# Substitutions in a minibinder against a ZPR1-type zinc finger protein

The target is the zinc finger ZPR1-type domain-containing protein from Thermoprotei.

Target sequence: MSDKKIINEYLMDCPICKAKNSLVIREIIYDMPQYGMSLIVGAKCEKCGYRFSYIIPYEIGKKRIIELKIENERDLNIIMFIGENTDIEIPEIKTEILSSELDEGFVTTVEGLLIRIREQVKTICTDEDNCKNYLMQIDRLLHLNEAFTIKLHDNYGRTRIYSEKIKVNYE

Starting binder sequence: GEYDYFLVNGDRYMEIILYVDEDDVWAFIFQGILDEDGEQILESVNYVDSLDEVLENIKRFYSQ

Computed backbone of the complex, before any changes:
Amino acid sequence: MSDKKIINEYLMDCPICKAKNSLVIREIIYDMPQYGMSLIVGAKCEKCGYRFSYIIPYEIGKKRIIELKIENERDLNIIMFIGENTDIEIPEIKTEILSSELDEGFVTTVEGLLIRIREQVKTICTDEDNCKNYLMQIDRLLHLNEAFTIKLHDNYGRTRIYSEKIKVNYE
Amino acid sequence: GEYDYFLVNGDRYMEIILYVDEDDVWAFIFQGILDEDGEQILESVNYVDSLDEVLENIKRFYSQ
Repeated sequence: MSDKKIINEYLMDCPICKAKNSLVIREIIYDMPQYGMSLIVGAKCEKCGYRFSYIIPYEIGKKRIIELKIENERDLNIIMFIGENTDIEIPEIKTEILSSELDEGFVTTVEGLLIRIREQVKTICTDEDNCKNYLMQIDRLLHLNEAFTIKLHDNYGRTRIYSEKIKVNYE
Repeated sequence: GEYDYFLVNGDRYMEIILYVDEDDVWAFIFQGILDEDGEQILESVNYVDSLDEVLENIKRFYSQ
């Protein structure tokens, strides 16, 4: 049979034990009996054994806005799958990141997302004072100097945030 | 290589998508129920990264 599964593999810091590059993430595309074509995500930390698995259907779901307030260190460790065509907004620092500026869907923590944003800003920003101030604002959020909000404009309905603290609005 | 196994025990099924490379073994294990029409009703997905875990899951599947 010619059914090929696309395999993707990458590392992230473990949200439980904090070991760097210890959470191995593997992704395959598989045609599920109940869900149709889906992304299957599996992960395991090589240091502490924390693991999870998820099924994310490729079928376009209802467009929605997912809101999550980040108030403490546990909130920074919330695991998210940021689906294709999801725009990211952080109102407190007046930030919008369009999906065209991000890769296809990926797994991250809230902290990991902020670090990714910071590094992308460093790549395109030079020595302008506004850029330096913006990077300082991101660093303040990373150190929890202030609470903040992540709003995900989940246009394909594929984004999953693994927390009971989310608020979801369908429009 | 990629290997796909489909196991049945009564009305329960297990499907294993196993990936084996030189120094790397991992798998997704899907389990659920077959209805009267033979349609799969998925109940769980698990990720494992060793052959021992795959074999343990198979042993548990047949011991139920």

Every structure here, and every rise, fall or lack of change in affinity, is a computational estimate rather than a measurement.

## Candidate 1: Asp4Ser + Glu15Ser + Tyr19Ile

Predicted affinity holds about level with the starting design, which remains the reference. Binder Ser15 gives up the glutamate's hydrogen bond to target Tyr30, and Ile19 loses the tyrosine's packing against target Ile7 and Ile28. Binder Asp4 has little contact to lose. The salt bridge from binder Glu2 to target Lys5 also disappears, so these interactions seem dispensable in this background.

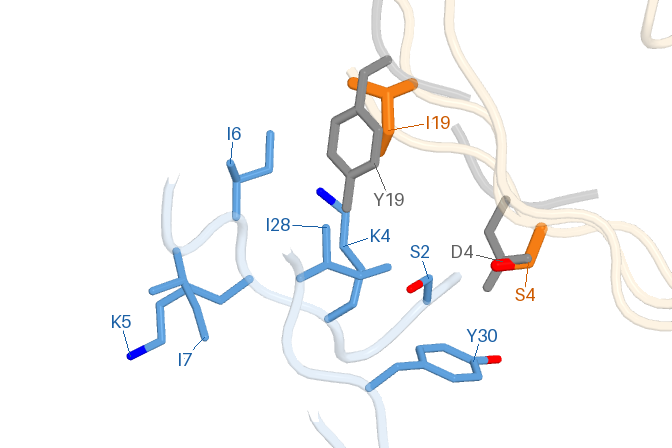
Tyr19Ile and Asp4Ser with target Lys5, Ile7, Ile28 and Tyr30; old side chains are gray, new ones orange and target residues blue. Throughout, dashed lines are the polar contacts of just the one model drawn; the text follows the consensus of the predictions, so the two can differ.

## Candidate 2: Glu2Tyr + Trp26Leu + Tyr47Ser + Asp49Glu

Predicted affinity falls sharply, and the binder cannot be placed reliably. In the reference, binder Trp26 covers target Ile7, Arg26 and Ile28, while Tyr47 lies over target Gly42, Ala43 and Lys44 and hydrogen-bonds to target Arg26. Shrinking both aromatics plausibly removes too much packing, although the other substitutions may contribute.

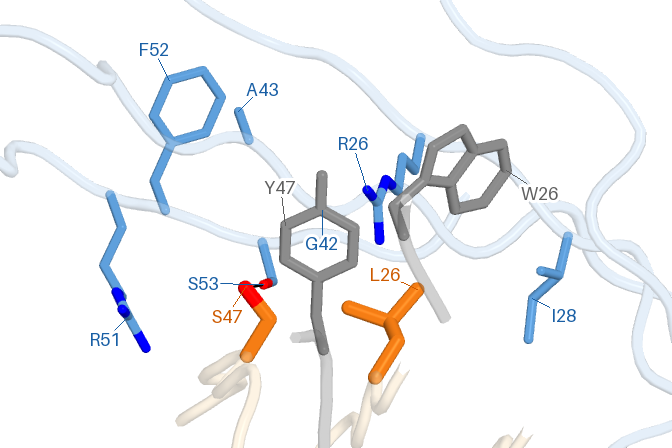
Tyr47Ser and Trp26Leu with target Arg26, Ile28, Gly42 and Ala43.

## Candidate 3: Glu2Arg + Asp24Pro + Gln40Phe + Asp49Glu

With this set, predicted affinity falls. Binder Arg2 and Pro24 lose the salt bridges to target Lys5 and Arg26, respectively, and Phe40 simply inherits the contact with target Pro33. Binder Glu22 and Glu49 now pair with target Arg26, so lost charge pairing is an incomplete explanation. Proline, which lacks a backbone NH, may also disturb its strand.

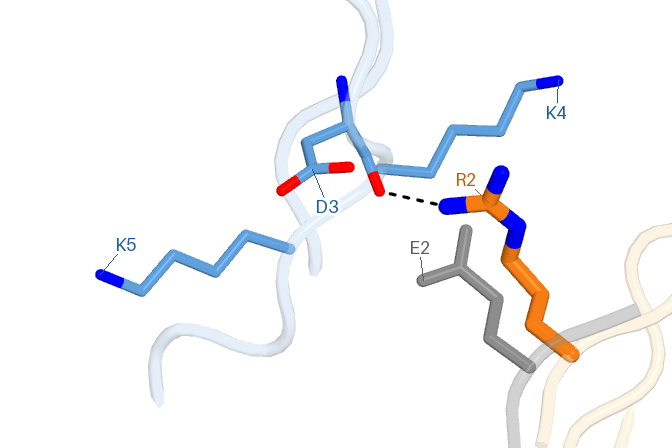
Glu2Arg with target Asp3, Lys4 and Lys5.

## Candidate 4: Tyr19Phe + Trp26Phe + Tyr47Met

Predicted affinity is essentially unchanged. Binder Phe19 still reaches target Ile28, and Phe26 still rests against target Arg26. Binder Met47 loses the hydrogen bond to that arginine but continues to cover target Gly42 and Ala43 and keeps the backbone hydrogen bond to target Arg51. Sizeable nonpolar replacements apparently preserve enough packing here. None is carried forward.

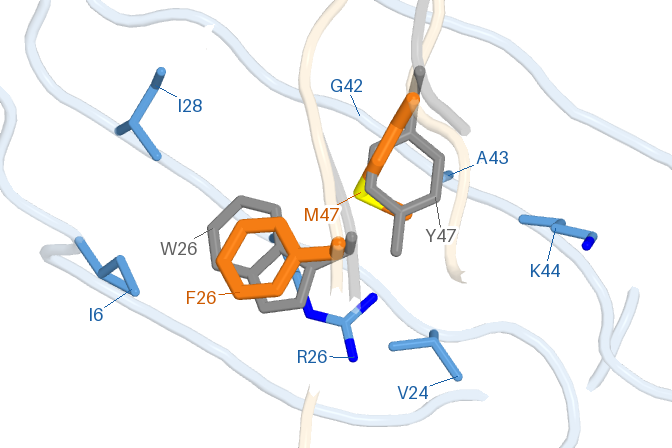
Tyr47Met and Trp26Phe with target Ile6, Arg26, Gly42 and Ala43.

## Candidate 5: Ile17Leu + Tyr19Phe + Glu43Gln + Val45Leu

Here predicted affinity rises. Binder Leu45 keeps the valine's contacts with target Ser53 and Ile55, adding packing against target Tyr54 and a backbone hydrogen bond to target Ser53. Binder Phe19 gains target Lys5, which Glu2 releases. Leu17 keeps the isoleucine's partners, and Gln43 makes no lasting contact.

The longer leucine may seat the binder's fourth strand better against the target strand, but its contribution is not isolated. This candidate becomes the reference, with all four substitutions retained.

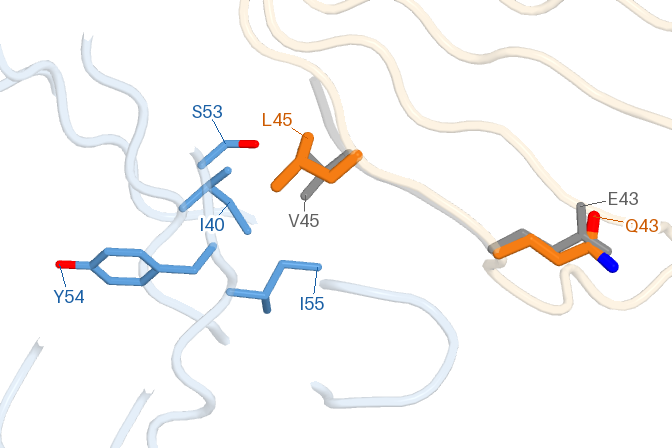
Val45Leu and Glu43Gln with target Ile40, Ser53, Tyr54 and Ile55.

## Candidate 6: Asp24Leu + Leu45Ile + Asp49Glu + Glu53Leu

Against the new reference, predicted affinity falls. Binder Leu24 and Leu53 cannot sustain the salt bridges to target Arg26 and Arg51, and Ile45 trades target Tyr54 for Tyr162. Binder Glu49 bridges target Arg26 and Lys44, but removing two acids beside this basic patch may cost more than that returns.

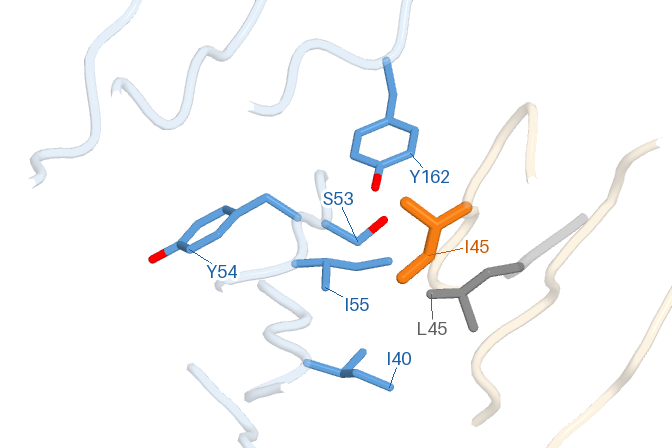
Leu45Ile with target Ser53, Tyr54, Ile55 and Tyr162.

## Candidate 7: Asp24Gln + Gln40Tyr + Leu42Tyr + Leu45Lys

The result is a fall in predicted affinity. Binder Tyr42 gains packing against target Met32 and Ile55, and Tyr40 stays on target Pro33. However, Gln24 reduces the salt bridge with target Arg26 to a hydrogen bond. Binder Lys45 loses the backbone bond to target Ser53 and brings a charge near the nonpolar target Ile55. Either change could outweigh the added packing.

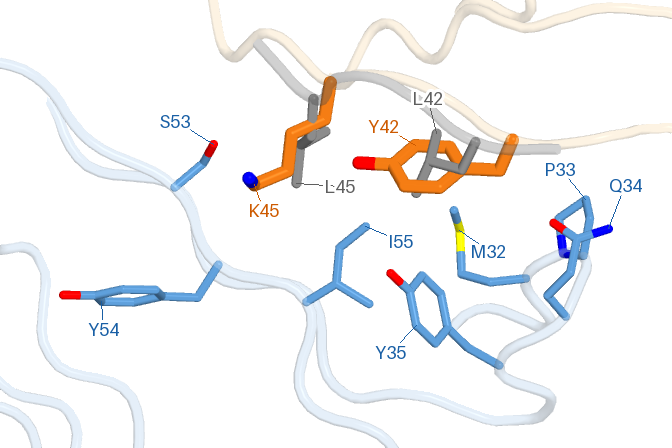
Leu45Lys and Leu42Tyr with target Met32, Tyr35, Ser53 and Ile55.

## Candidate 8: Leu17Gln + Phe30Gly + Ile41Leu + Asp49Glu

Predicted affinity falls steeply. Binder Gly30 has no side chain to replace the ring against target Met32 and Ile40, and glycine may also loosen the strand. That is a likely cause, since Gln17 still meets target Tyr30, Glu49 switches its salt bridge to target Arg26, and binder position 41 remains marginal.

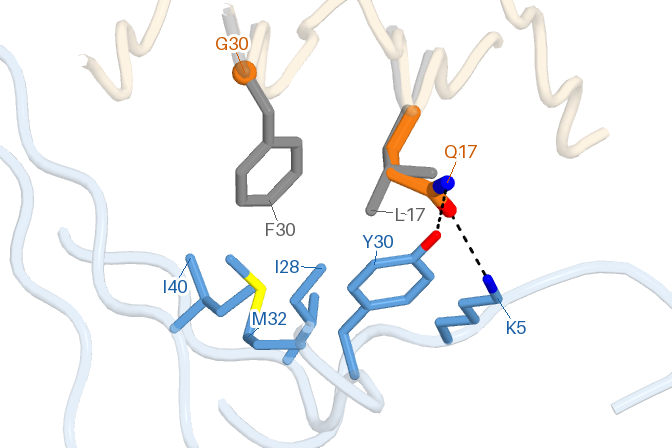
Leu17Gln and Phe30Gly with target Tyr30, Met32 and Ile40.

## Candidate 9: Glu15Leu + Phe28Ile + Phe30Glu + Glu53Asp

A large fall in predicted affinity follows, with no trustworthy model of the complex. In the reference, binder Phe28 and Phe30 cover a nonpolar surface that includes target Ile28, Met32 and Ile40. A shorter side chain and a carboxylate probably suit it poorly, though the new contacts are unknown.

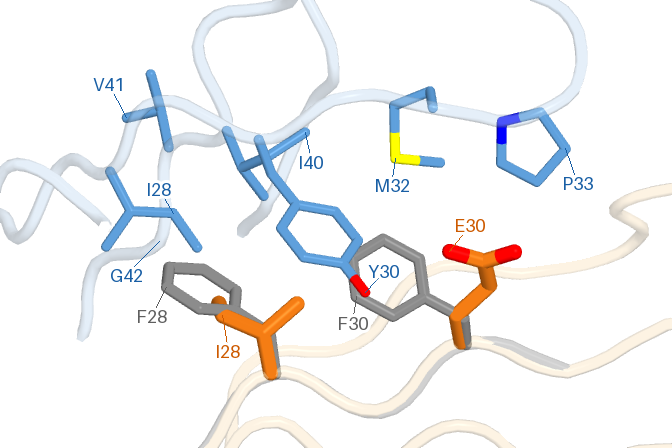
Phe28Ile and Phe30Glu, overlaid on the reference pose, with target Ile28, Met32 and Ile40.

## Candidate 10: Glu15Asp + Phe19Leu + Phe28Asn + Leu45His

Predicted affinity falls far below the reference, and the binding arrangement is uncertain. Binder Asn28 and His45 put polar groups where phenylalanine meets target Ile28 and Ile40 and leucine meets target Ile55. Lost hydrophobic packing is a reasonable inference, but it rests only on the reference structure.

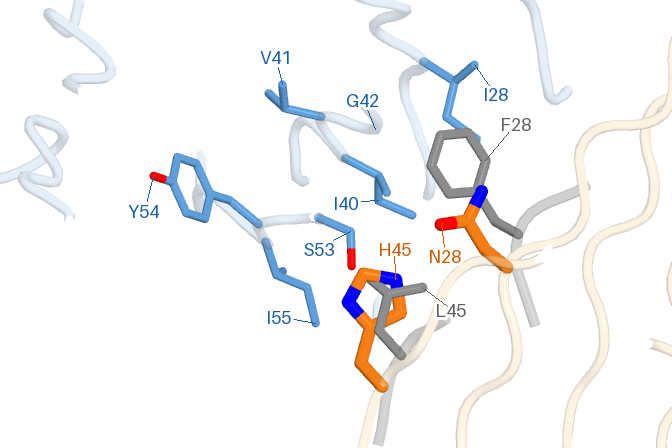
Leu45His and Phe28Asn with target Ile28, Ile40, Ser53 and Ile55.

## Candidate 11: Phe19His + Phe28Trp + Leu42Ile + Glu53His

For this combination, predicted affinity falls sharply. Binder Trp28 adds contact with target Arg26 and a hydrogen bond to the backbone of target Val41, while Ile42 gains target Met32. Meanwhile, binder His19 disengages, His53 loses the salt bridge to target Arg51, and Tyr47 stops packing against target Arg26. The larger indole may displace its neighbours; its extra contacts do not rescue the set.

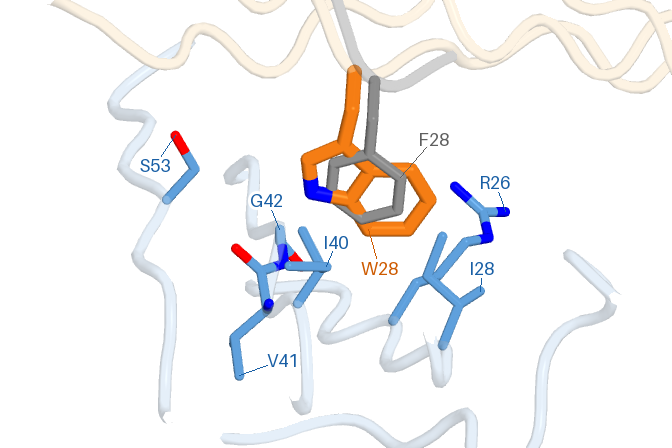
Phe28Trp with target Arg26, Ile28, Ile40 and Val41.

## Candidate 12: Phe19Val + Asp24Glu + Gln40Lys + Ile41Val

Predicted affinity falls. Binder Val19 only grazes target Ile7, where phenylalanine spans target Lys5, Ile7 and Ile28, and Lys40 loosens from target Pro33. Binder Glu24 keeps its salt bridge, and Val41 stays peripheral. Reduced packing may matter, but candidate 1 tolerates isoleucine at position 19, so ring loss alone is an uncertain explanation.

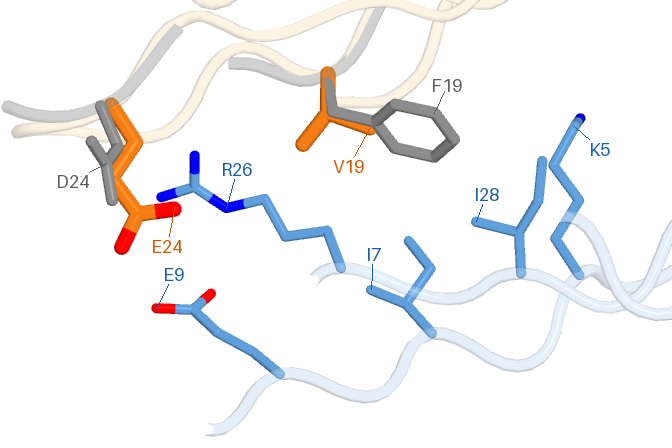
Asp24Glu and Phe19Val with target Lys5, Ile7, Glu9, Arg26 and Ile28.

## Candidate 13: Leu17Gly + Trp26Glu + Gln40Lys

The fall in predicted affinity is large, and no dependable placement emerges. Glycine removes the binder side chain that rests against target Lys5 and Tyr30. Binder Glu26 could in principle pair with target Arg26, but probably cannot replace the broad indole surface lying across that arginine and target Ile7.

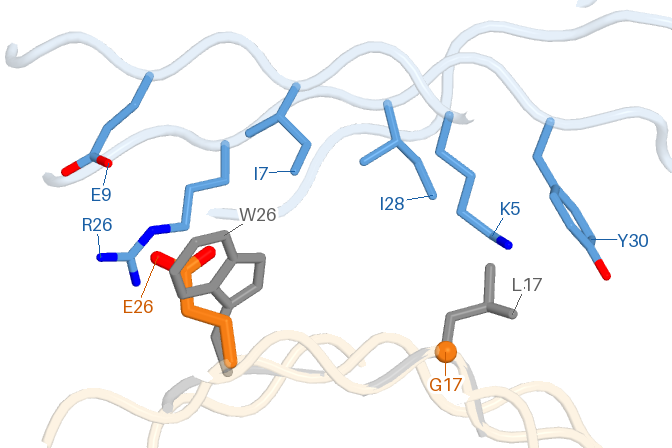
Trp26Glu and Leu17Gly, overlaid on the reference pose, with target Lys5, Ile7, Arg26 and Tyr30.

## Candidate 14: Gln40Ala + Ile41Lys + Val48Ile + Asp49Arg

Predicted affinity falls by a wide margin. Binder Arg49 finds target Glu46, but forfeits the salt bridge to target Lys44 and sits near the positive target Arg26. Repulsion is a plausible contributor. Binder Ala40 also loses target Pro33, while positions 41 and 48 have little contact before or after.

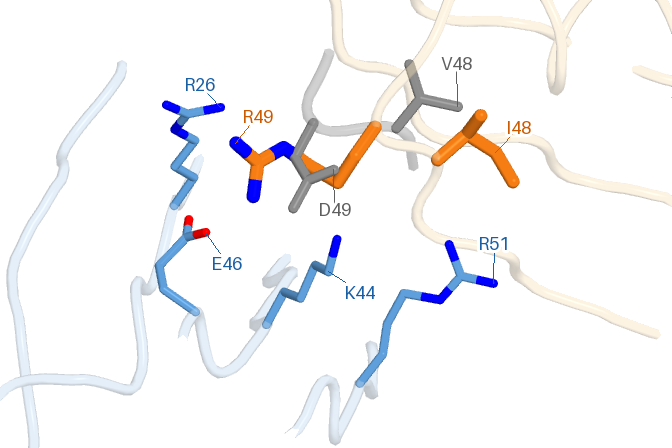
Asp49Arg and Val48Ile with target Arg26, Lys44, Glu46 and Arg51.

## Candidate 15: Leu17Ile + Trp26Tyr + Tyr47Ser + Val48Asp

This set brings a steep fall in predicted affinity. Binder Ser47 hydrogen-bonds to target Ser53, and Asp48 pairs with target Arg51. However, serine abandons the tyrosine's packing across target Arg26, Gly42, Ala43 and Lys44, while Tyr26 loses target Ile7 and Ile17 loses target Lys5. The new polar contacts seem a poor exchange for that coverage.

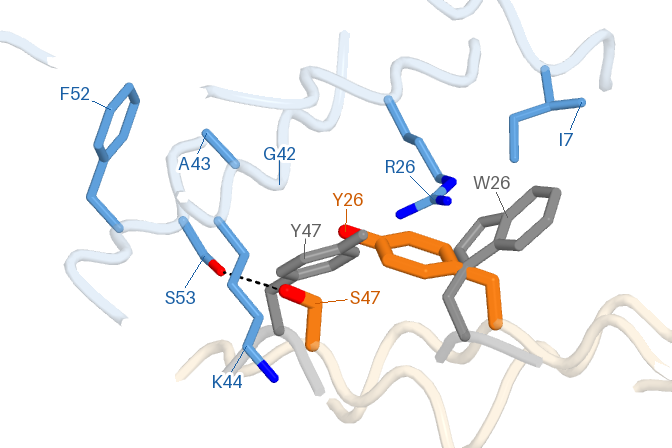
Tyr47Ser and Trp26Tyr with target Ile7, Arg26, Gly42 and Ser53.

## Candidate 16: Asp4Asn + Leu17Ile + Phe28Asn + Gln40Pro

Predicted affinity falls heavily. Binder Asn28 retains target Ile40 but loses target Ile28, Val41 and Gly42, again suggesting that this surface needs a nonpolar ring. Binder Asn4 gains a hydrogen bond to target Tyr30, and Ile17 reaches target Ile28, without rescuing the candidate. Binder Pro40 shifts to target Gln34 and may strain its own strand.

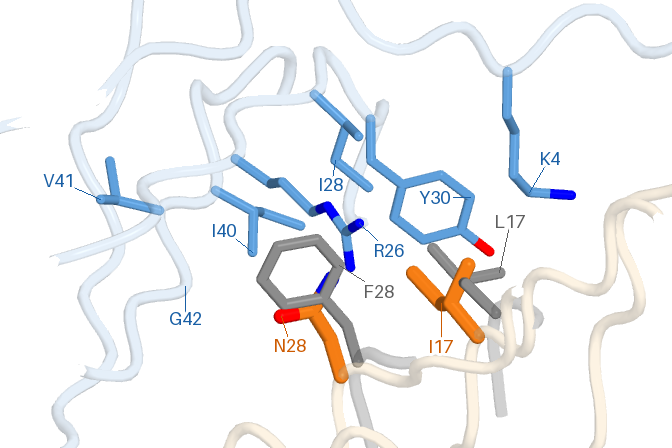
Phe28Asn and Leu17Ile with target Ile28, Tyr30, Ile40 and Gly42.

## Candidate 17: Leu17Asp + Trp26Gln + Leu42Val + Tyr47Met

Predicted affinity falls greatly, leaving the complex too uncertain to interpret. Binder Met47 is tolerated in candidate 4, alongside an aromatic residue at position 26. Suspicion therefore leans toward the polar Asp17 and Gln26, which replace nonpolar partners of target Tyr30 and Ile7, although the shorter Val42 may contribute.

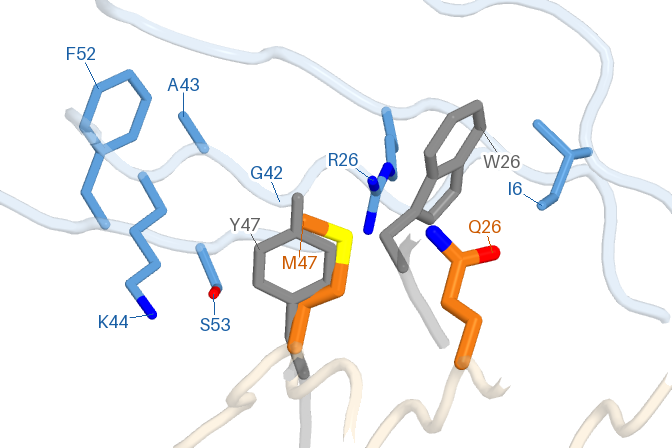
Tyr47Met and Trp26Gln with target Arg26, Gly42, Ala43 and Lys44.

## Candidate 18: Leu7Tyr + Met14Ile + Asp35Thr

Predicted affinity rises sharply, and all three substitutions enter the reference. None of these binder positions holds a target contact before or after. Elsewhere, binder Glu39 gains a salt bridge to target Lys62, and Glu2 regains its bridge to target Lys5, while binder Glu15, Leu17 and Phe19 shed some interactions. Direct contacts do not explain the gain; a change in the binder's own stability or sheet shape is possible.

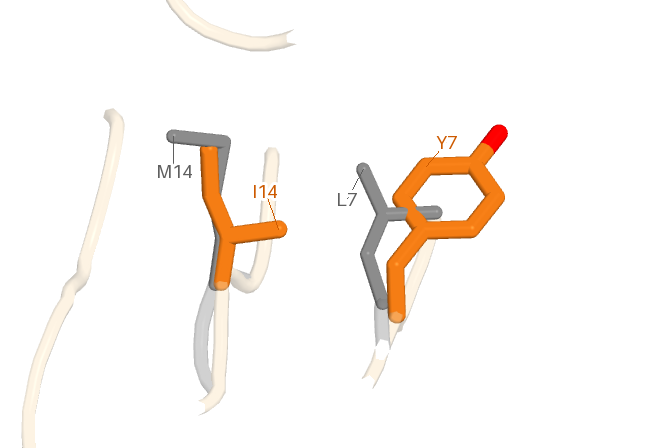
Leu7Tyr and Met14Ile, with the previous binder overlaid on the new pose and no target residue near enough to draw.

## The final design

Candidate 18 is the best overall, with predicted affinity far above the start and a confidently modelled interface. It carries Leu7Tyr + Met14Ile + Ile17Leu + Tyr19Phe + Asp35Thr + Glu43Gln + Val45Leu.

Final binder sequence: GEYDYFYVNGDRYIEILLFVDEDDVWAFIFQGILTEDGEQILQSLNYVDSLDEVLENIKRFYSQ

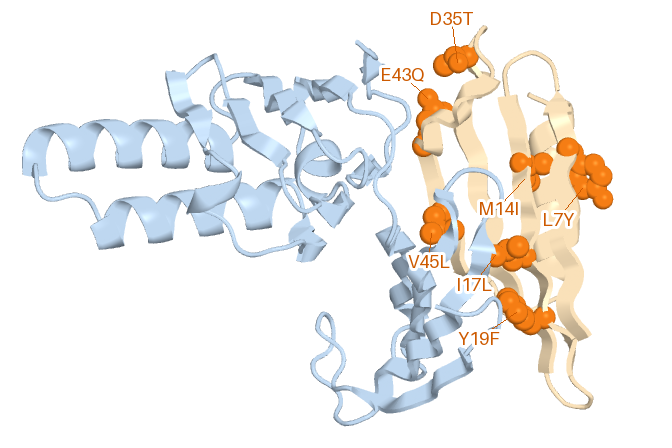
The final complex, with the target pale blue, the binder pale orange and side chains that differ from the start as orange spheres.

## What this target wants from a binder

Because substitutions are always grouped, these preferences are inferences. The predictions favor a broad nonpolar face against the target's strands. Binder Phe28 and Phe30 cover target Ile28, Met32 and Ile40, and every candidate replacing either shows a large predicted fall. Binder Trp26 and Tyr47 pack around target Arg26, with phenylalanine and methionine tolerated in one combination. Leu17, Phe19 and Leu45 extend the binder's face, the last over target Ser53 to Ile55.

Around it, the predictions favor acids opposite basic residues: binder Asp24, Glu39, Asp49 and Glu53 pair with target Arg26, Lys62, Lys44 and Arg51, respectively. The final model also engages the target's C-terminal region, through binder Ile41 against target Ile166 and Val168, Leu42 against target Tyr162, and a backbone hydrogen bond from Gln43 to target Ser163.

The predictions disfavor small or strongly polar replacements for the central aromatics, tryptophan at binder position 28, positive charge at 49, and glycine or proline substitutions in the contacting strands. They favor preserving the existing packing over trading it for new hydrogen bonds, while leaving room for gains at positions outside the interface.